# Minibinder design against a CheY-like receiver domain

The site on this target, a CheY chemotaxis protein or CheY-like receiver domain from Robiginitalea, posed a problem of mixed chemistry. Exposed nonpolar side chains on a helix lay beside loops rich in aspartate, so a binder had to cover a greasy surface while accommodating nearby negative charge. All structures and binding outcomes described here came from computation, not measurement.

Target sequence: MKKSIIIIDDDPLSVYMNTKLLTEALGPSEILTFELVQEALEYFASADYVPPDLVLLDINFPVMNAWDFLEALPQHNIDPETLPLVLLSSFLSPEDREKIVRYGMEQAVLIKPLKIAELLRLPLMK

Starting binder sequence: PSADVIRYRRQIERIFTILRYLRAVSREAKRAGNFERYEAALDATRYFLRRLREVEAKLRRAQ

Predicted complex (target, then binder):
């Protein structure tokens, strides 16, 4: 069965590398990528929306960050707690660590670069 | 490997060197709030990713 994966990351090189990595590791996959949080929100609100099997969300965006994205989803009738969400970051600030705890996401966070073995060990992937 | 294969592999290596540099530039610009420089670095990154895919296709044909 084909996996549906969403990548939300403003770094085009990270998107390129992760798309190749996931395709090689997971087999046939439909991967949608968004370099802007607003573009991802527009997709989630669209008639073309298909609930994903995995969402890789970068924490750091210059205008609208990962936390803003999660808080916007209910406006589009998407309960963020139902998403198979994994957070990616090159670096976690103390504020980011505090929000990760606040949102209950301690077991859904990875540090870049993405490593498939680490992804597959996350509870949500089991 | 043929001379073409060696040349394309070297081109790919050089393009990745540029891409890593641009990622460092874009990350620094983002941290500093320099959004004009950030966007310029991303535009350059997209250009070199297109170039990368072109050279990768040439390498596949040469193998």
């Amino acid at each position: 069965m084909k996996k549906s994966i969403i990548i939300i990351d403003d770094d085009p090189l990270s998107v390129y590398m992760n798309t190749k990595l996931l395709t090689e590791a997971l087999g046939p996959s439909e991967i949608l990528t968004f370099e802007l949080v607003q573009e991802a929100l527009e997709y989630f609100a669209s008639a073309d929306y298909v609930p994903p099997d995995l969402v890789l969300l970068d924490i750091n965006f210059p205008v609208m960050n990962a936390w803003d994205f999660l808080e916007a989803l209910p406006q589009h009738n998407i309960d963020p707690e139902t998403l198979p969400l994994v957070l990616l970051s090159s670096f976690l600030s103390p504020e980011d660590r505090e929000k990760i705890v606040r949102y209950g996401m301690e077991q859904a966070v990875l540090i870049k670069p993405l490593k498939i073995a680490e992804l597959l060990r996350l509870p949500l992937m089991k | 490997p043929s001379a073409d294969v060696i040349r394309y592999r070297r081109q790919i290596e050089r393009i990745f060197t540029i891409l890593r540099y641009l990622r460092a530039v874009s990350r620094e610009a983002k941290r500093a709030g320099n959004f004009e420089r950030y966007e310029a670095a991303l535009d350059a990154t997209r250009y070199f990713l297109r170039r990368l895919r072109e050279v990768e296709a040439k390498l596949r044909r040469a193998q």

The 63-residue binder approached the target with two helices. Its first helix faced target Asp11, Leu13 and Met17 and reached toward Asp10, while its second ran past target Pro62, Pro12 and Tyr16. Each candidate was compared with the parent sequence, meaning the best design up to that point. All changes refer to binder positions.

## 1. p.Thr17Pro and p.Thr45Met

What p.Thr17Pro and p.Thr45Met did together was boost predicted binding. On the second helix, Thr45 had touched only target Pro12, whereas the longer, nonpolar methionine also reached Leu13. Position 17, on the first helix, had no consistent contact before or after. Better coverage of the hydrophobic patch was a plausible cause, although neither change was tested alone. Both were carried forward.

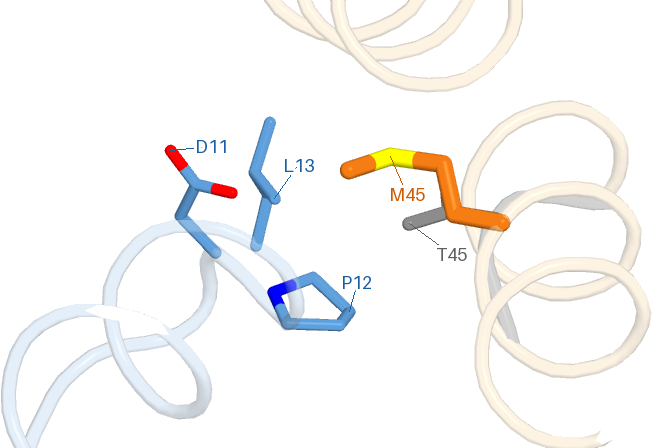
The p.Thr45Met change near target Asp11, Pro12 and Leu13, with the old side chain in gray, the new one in orange and target residues in blue. Dashes in these pictures mark polar contacts in a single prediction; only those that persist from model to model count as bonds in the text.

## 2. p.Arg53Ile

The p.Arg53Ile change was worth a look because it severely impaired predicted binding. Arg53, on the second helix, had rested against target Tyr16, and with isoleucine the binder could not be placed reliably. A short, branched side chain may have been a poor substitute for arginine's flexible reach along the ring. The change was dropped.

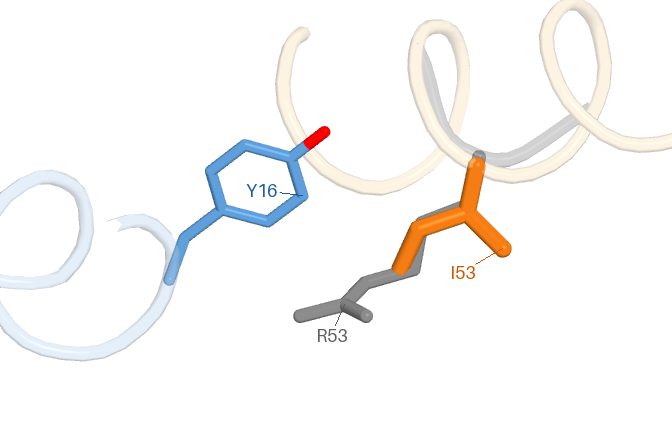
The p.Arg53Ile change beside target Tyr16, with the variant overlaid on the parent's pose.

## 3. p.Leu52Phe and p.Arg53Ser

With p.Leu52Phe and p.Arg53Ser, predicted affinity fell far below that of the parent sequence. These neighbors on the second helix both touched target Tyr16 before and after, so the contacts did not explain the loss. Neither change was kept.

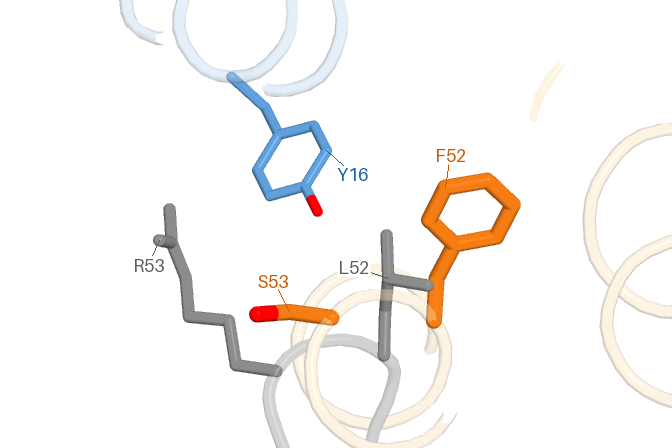
The p.Leu52Phe and p.Arg53Ser changes beside target Tyr16.

## 4. p.Arg20Leu

According to the model, p.Arg20Leu likely enhanced binding. Arginine and leucine at this first-helix position each only grazed target Leu13, but binder Phe16 gained a contact with that residue. Replacing a charge with a hydrocarbon side chain may have let the helix settle better around Leu13. Leu20 joined the parent sequence.

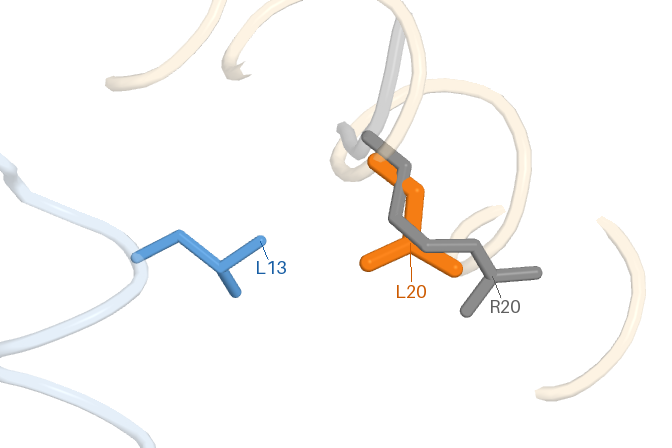
The p.Arg20Leu change beside target Leu13.

## 5. p.Phe16Tyr and p.Arg23Tyr

The combined effect of p.Phe16Tyr and p.Arg23Tyr, both on the first helix, was to reduce predicted binding sharply. Binder Phe16 had lain against target Leu13, while its replacement only brushed the target's Tyr16. At position 23, tyrosine kept arginine's contacts with target Asp11 and Leu13 but lacked its hydrogen bond to Ser14. Binder Met45 also lost touch with target Pro12. The tyrosines may have disturbed the fit of both helices, and the pair was discarded.

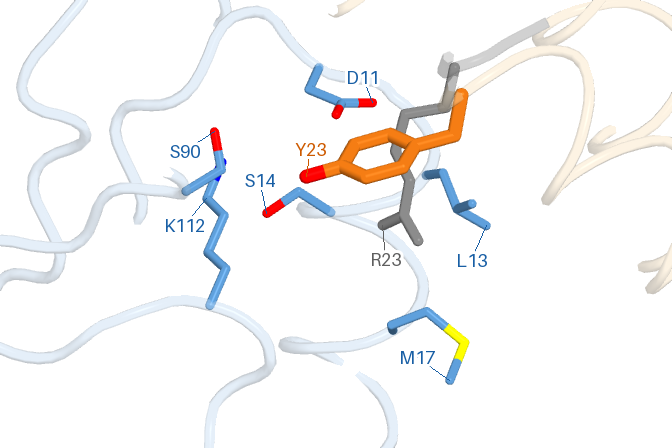
The p.Arg23Tyr change with target Asp11, Leu13, Ser14, Met17, Ser90 and Lys112.

## 6. p.Glu56Tyr

The p.Glu56Tyr change was notable for greatly weakening predicted binding. Late in the second helix, Glu56 had leaned on target Tyr16, hydrogen-bonded to it and formed a salt bridge with Lys20. The tyrosine variant had no dependable docked arrangement, plausibly because a neutral ring could not replace a carboxylate serving both partners. Glu56 was retained.

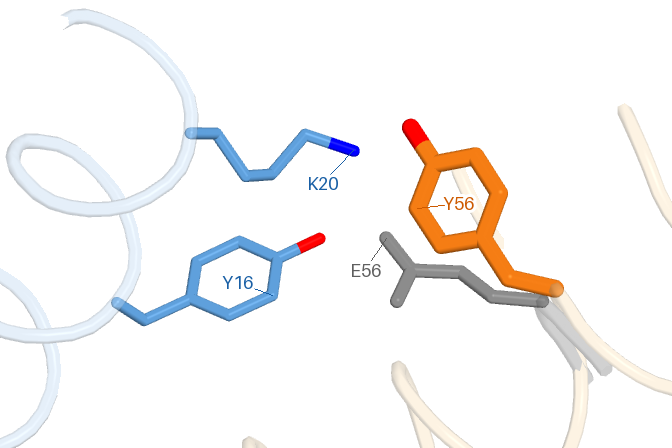
The p.Glu56Tyr change near target Tyr16 and Lys20, with the variant overlaid on the parent's pose.

## 7. p.Leu19Lys and p.Arg23Tyr

For p.Leu19Lys with p.Arg23Tyr, computed affinity was greatly diminished relative to the parent sequence. Leu19 and Arg23 had both covered target Leu13 from the first helix, with Arg23 also engaging Asp11 and Ser14. The variant's position on the target was uncertain. A charged lysine against Leu13 could have been costly, but Tyr23 had appeared in another poor candidate, so the blame could not be assigned. Neither change was kept.

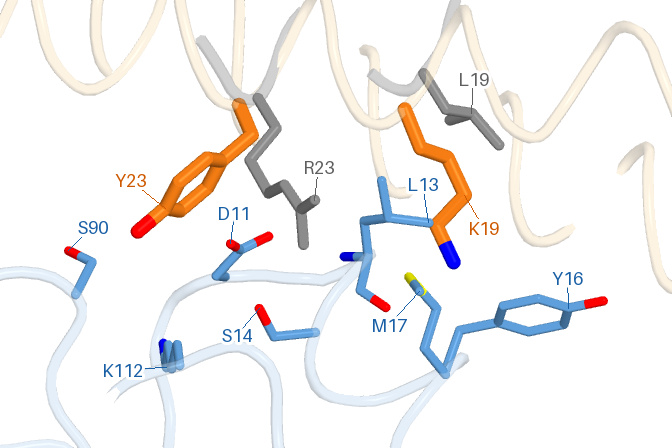
The p.Arg23Tyr and p.Leu19Lys changes overlaid on the parent's pose, with target Asp11, Leu13, Ser14, Tyr16, Met17, Ser90 and Lys112.

## 8. p.Leu49Phe

The model indicated that p.Leu49Phe likely diminished binding by a wide margin. Leu49, on the second helix, had nestled among target Pro12, Leu13 and Tyr16. With phenylalanine, no trustworthy complex emerged. The rigid ring was probably too large for that space despite being hydrophobic, and leucine stayed.

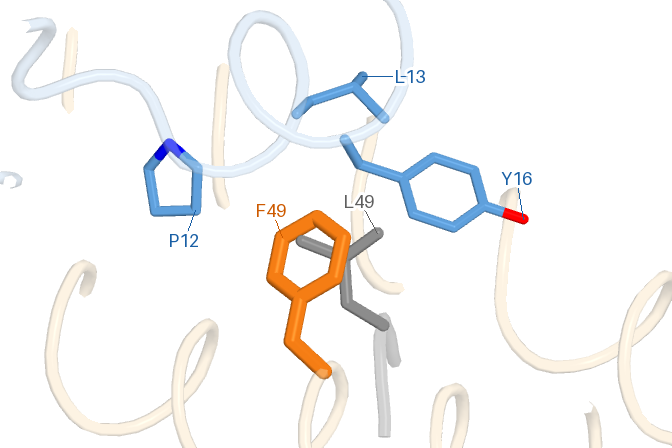
The p.Leu49Phe change among target Pro12, Leu13 and Tyr16.

## 9. p.Arg23Ser

What p.Arg23Ser did was raise predicted binding substantially. Arginine had lain across target Asp11 and Leu13 and hydrogen-bonded to Ser14, whereas serine simply hydrogen-bonded to Asp11. One turn along the first helix, binder Arg27 lost its salt bridge to Asp11 but was also no longer close to the positively charged target Lys112.

A compact hydroxyl may have satisfied Asp11 with less crowding, and relief of charge repulsion may have helped. That reading also fitted the poor results with bulky Tyr23. This candidate became the parent sequence.

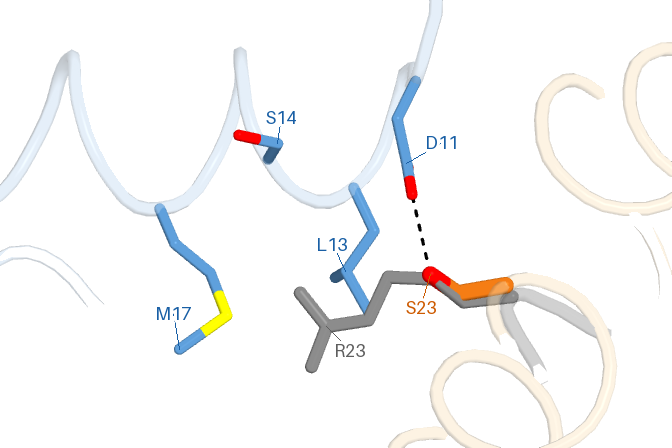
The p.Arg23Ser change with target Asp11, Leu13, Ser14 and Met17.

## 10. p.Leu42Ala

The p.Leu42Ala change merited attention because it impaired predicted binding. Leu42, on the second helix, had covered target Pro12, which alanine scarcely reached. Binder Ser23 gained contact with target Leu13 while Met45 lost it. Reduced burial of the proline ring was the likely cost, and the change was dropped.

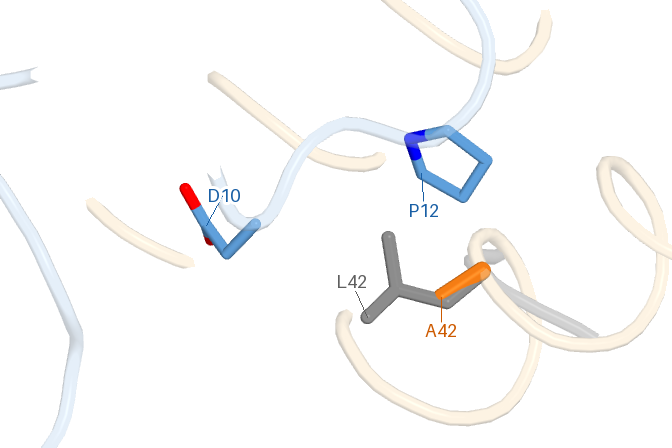
The p.Leu42Ala change near target Asp10 and Pro12.

## 11. p.Asp4Glu

With p.Asp4Glu, predicted affinity stayed about level with the parent sequence. Neither residue, near the start of the first helix, made lasting contact with the target. The swap preserved the charge and offered no evident advantage, so Asp4 remained.

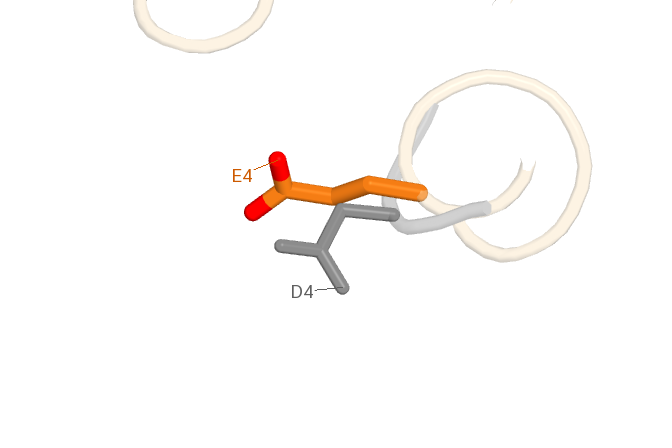
The p.Asp4Glu change, with no target residue near enough to be drawn.

## 12. p.Phe16Ser

By the model's account, p.Phe16Ser likely weakened binding. In this parent, the first-helix phenylalanine only skimmed target Leu13, and serine made no persistent contact. So marginal a contact did not fully explain the decline, although the ring may have sheltered the edge of the hydrophobic patch. Phe16 was kept.

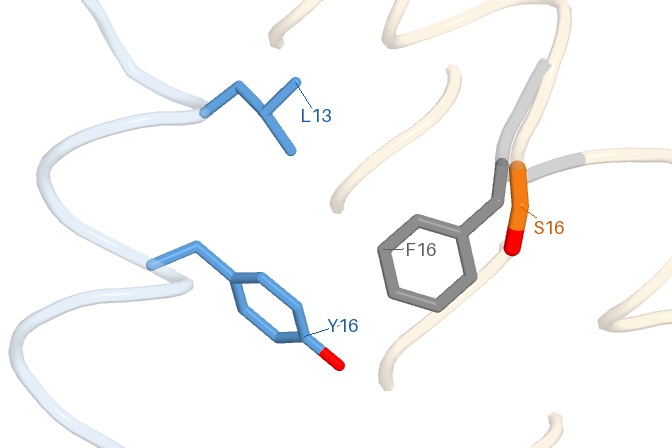
The p.Phe16Ser change near target Leu13 and Tyr16.

## 13. p.Arg46Met

What p.Arg46Met did was cut predicted binding steeply. From the second helix, Arg46 had both touched target Pro12 and formed a salt bridge with Glu35. Methionine preserved only the Pro12 contact, suggesting that the charge pair was the important loss. The change was discarded.

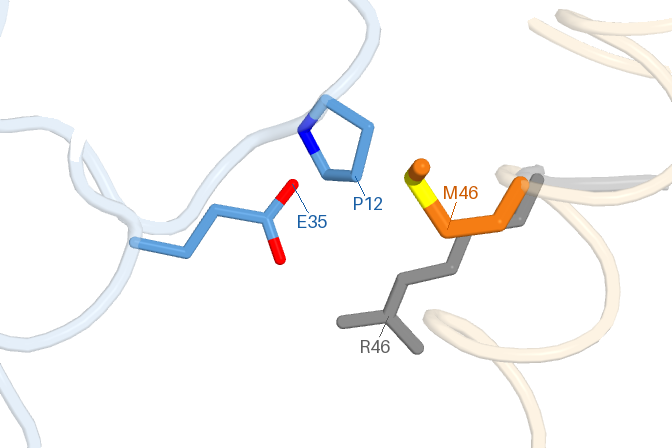
The p.Arg46Met change near target Pro12 and Glu35.

## 14. p.Ser23Val and p.Lys30Glu

The pairing of p.Ser23Val and p.Lys30Glu was instructive because it badly impaired predicted binding. On the first helix, Ser23 had hydrogen-bonded to target Asp11. Lys30 had formed a salt bridge with target Asp10, hydrogen-bonded to the Asn60 backbone and rested on Pro62. The variant could not be docked convincingly. Valine removed a hydroxyl and glutamate brought negative charge toward an acidic loop, so either could have been responsible. Both were dropped.

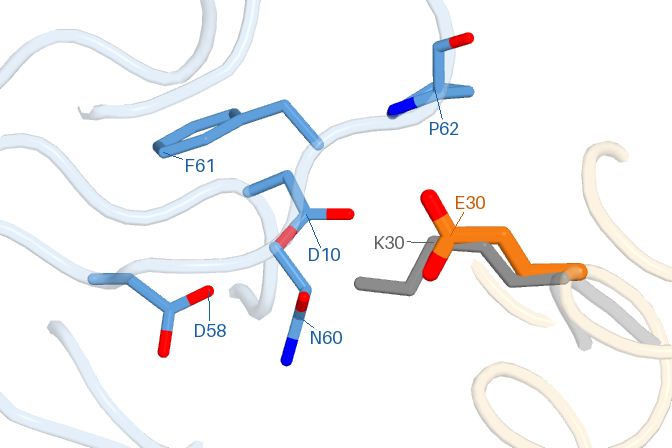
The p.Lys30Glu change overlaid on the parent's pose, with target Asp10, Asp58, Asn60, Phe61 and Pro62.

## 15. p.Leu49Asn and p.Leu52Phe

Under p.Leu49Asn and p.Leu52Phe, computed affinity dropped far below that of the parent sequence. Both second-helix leucines had touched target Tyr16, and Leu49 had also met Pro12. The binder adopted a different pose in which neither replacement held a contact. Polar asparagine probably suited the hydrophobic patch poorly, but Phe52 could also have contributed. The parent was unchanged.

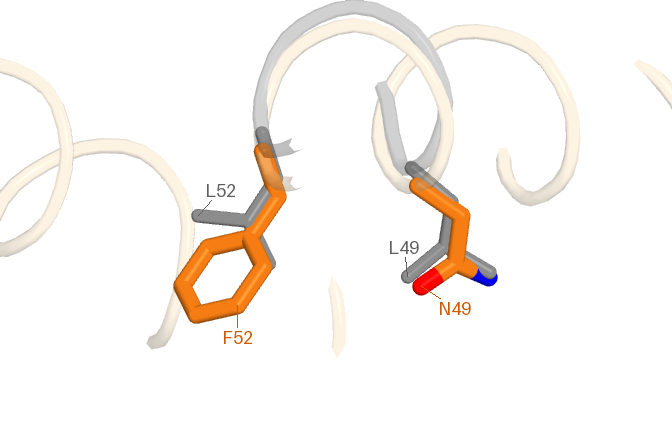
The p.Leu49Asn and p.Leu52Phe changes, with the old binder overlaid on the new pose and no target residue near enough to be drawn.

## 16. p.Tyr38Phe

The model suggested that p.Tyr38Phe likely diminished binding. Both rings at this second-helix position lay against target Pro62, but only tyrosine hydrogen-bonded to Asp10. Since the residues differed by just a hydroxyl, that bond was the probable source of the difference. Tyr38 stayed.

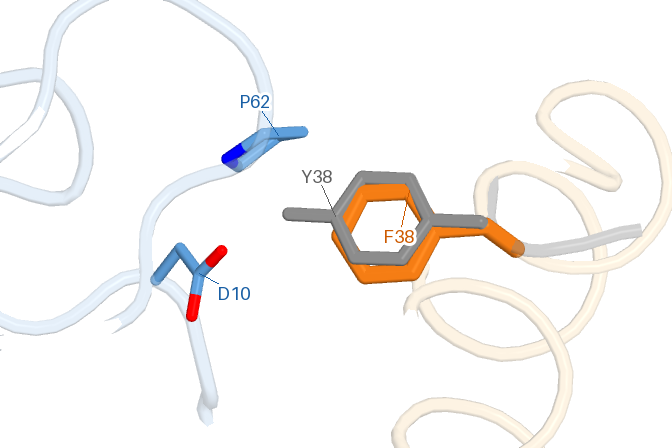
The p.Tyr38Phe change near target Asp10 and Pro62.

## 17. p.Leu52Ala

What p.Leu52Ala did was lower predicted binding. Leucine had reached from the second helix to target Tyr16, while alanine made no stable contact, presumably leaving the ring less covered. The change was not kept.

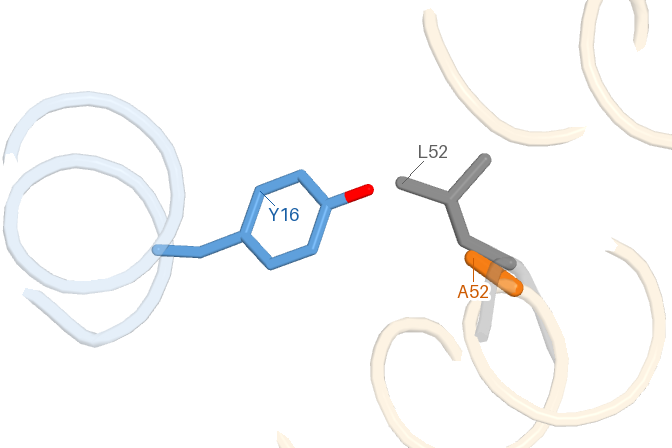
The p.Leu52Ala change beside target Tyr16.

## The final design and what the target wants

Candidate 9 was the best overall, carrying p.Thr17Pro, p.Arg20Leu, p.Arg23Ser and p.Thr45Met. Its predicted binding was far better than that of the starting design, and its interface was modelled with confidence.

Final binder sequence: PSADVIRYRRQIERIFPILLYLSAVSREAKRAGNFERYEAALDAMRYFLRRLREVEAKLRRAQ

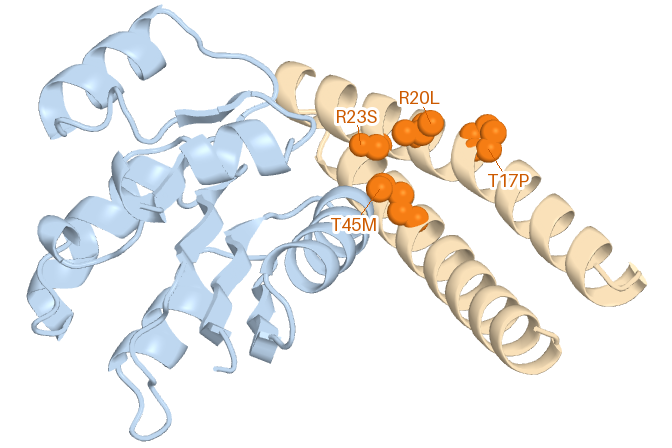
The whole final complex, with the target in pale blue, the binder in pale orange and side chains that differ from the start as orange spheres.

The predictions favored well-fitted nonpolar side chains over target Pro12, Leu13 and Tyr16, supplied by binder Leu19, Leu20, Leu42, Met45, Leu49 and Leu52, with Phe16 at the margin. Size mattered in both directions: phenylalanine at 49 and alanine at 42 or 52 were disfavored, as was serine at 16.

Around that patch, the predictions favored specific polar partners. Binder Ser23 offered a small hydroxyl to target Asp11, while Lys30 and Tyr38 engaged Asp10 and joined Phe35 against Pro62. Binder Arg46 paired with target Glu35, and Glu56 with target Tyr16 and Lys20. The models argued against removing the charge at 46 or 56, removing the hydroxyl at 38, or putting isoleucine at 53. With less certainty, because they were tested only in pairs, they also discouraged tyrosine or valine at 23, lysine at 19, glutamate at 30, asparagine at 49 and phenylalanine at 52.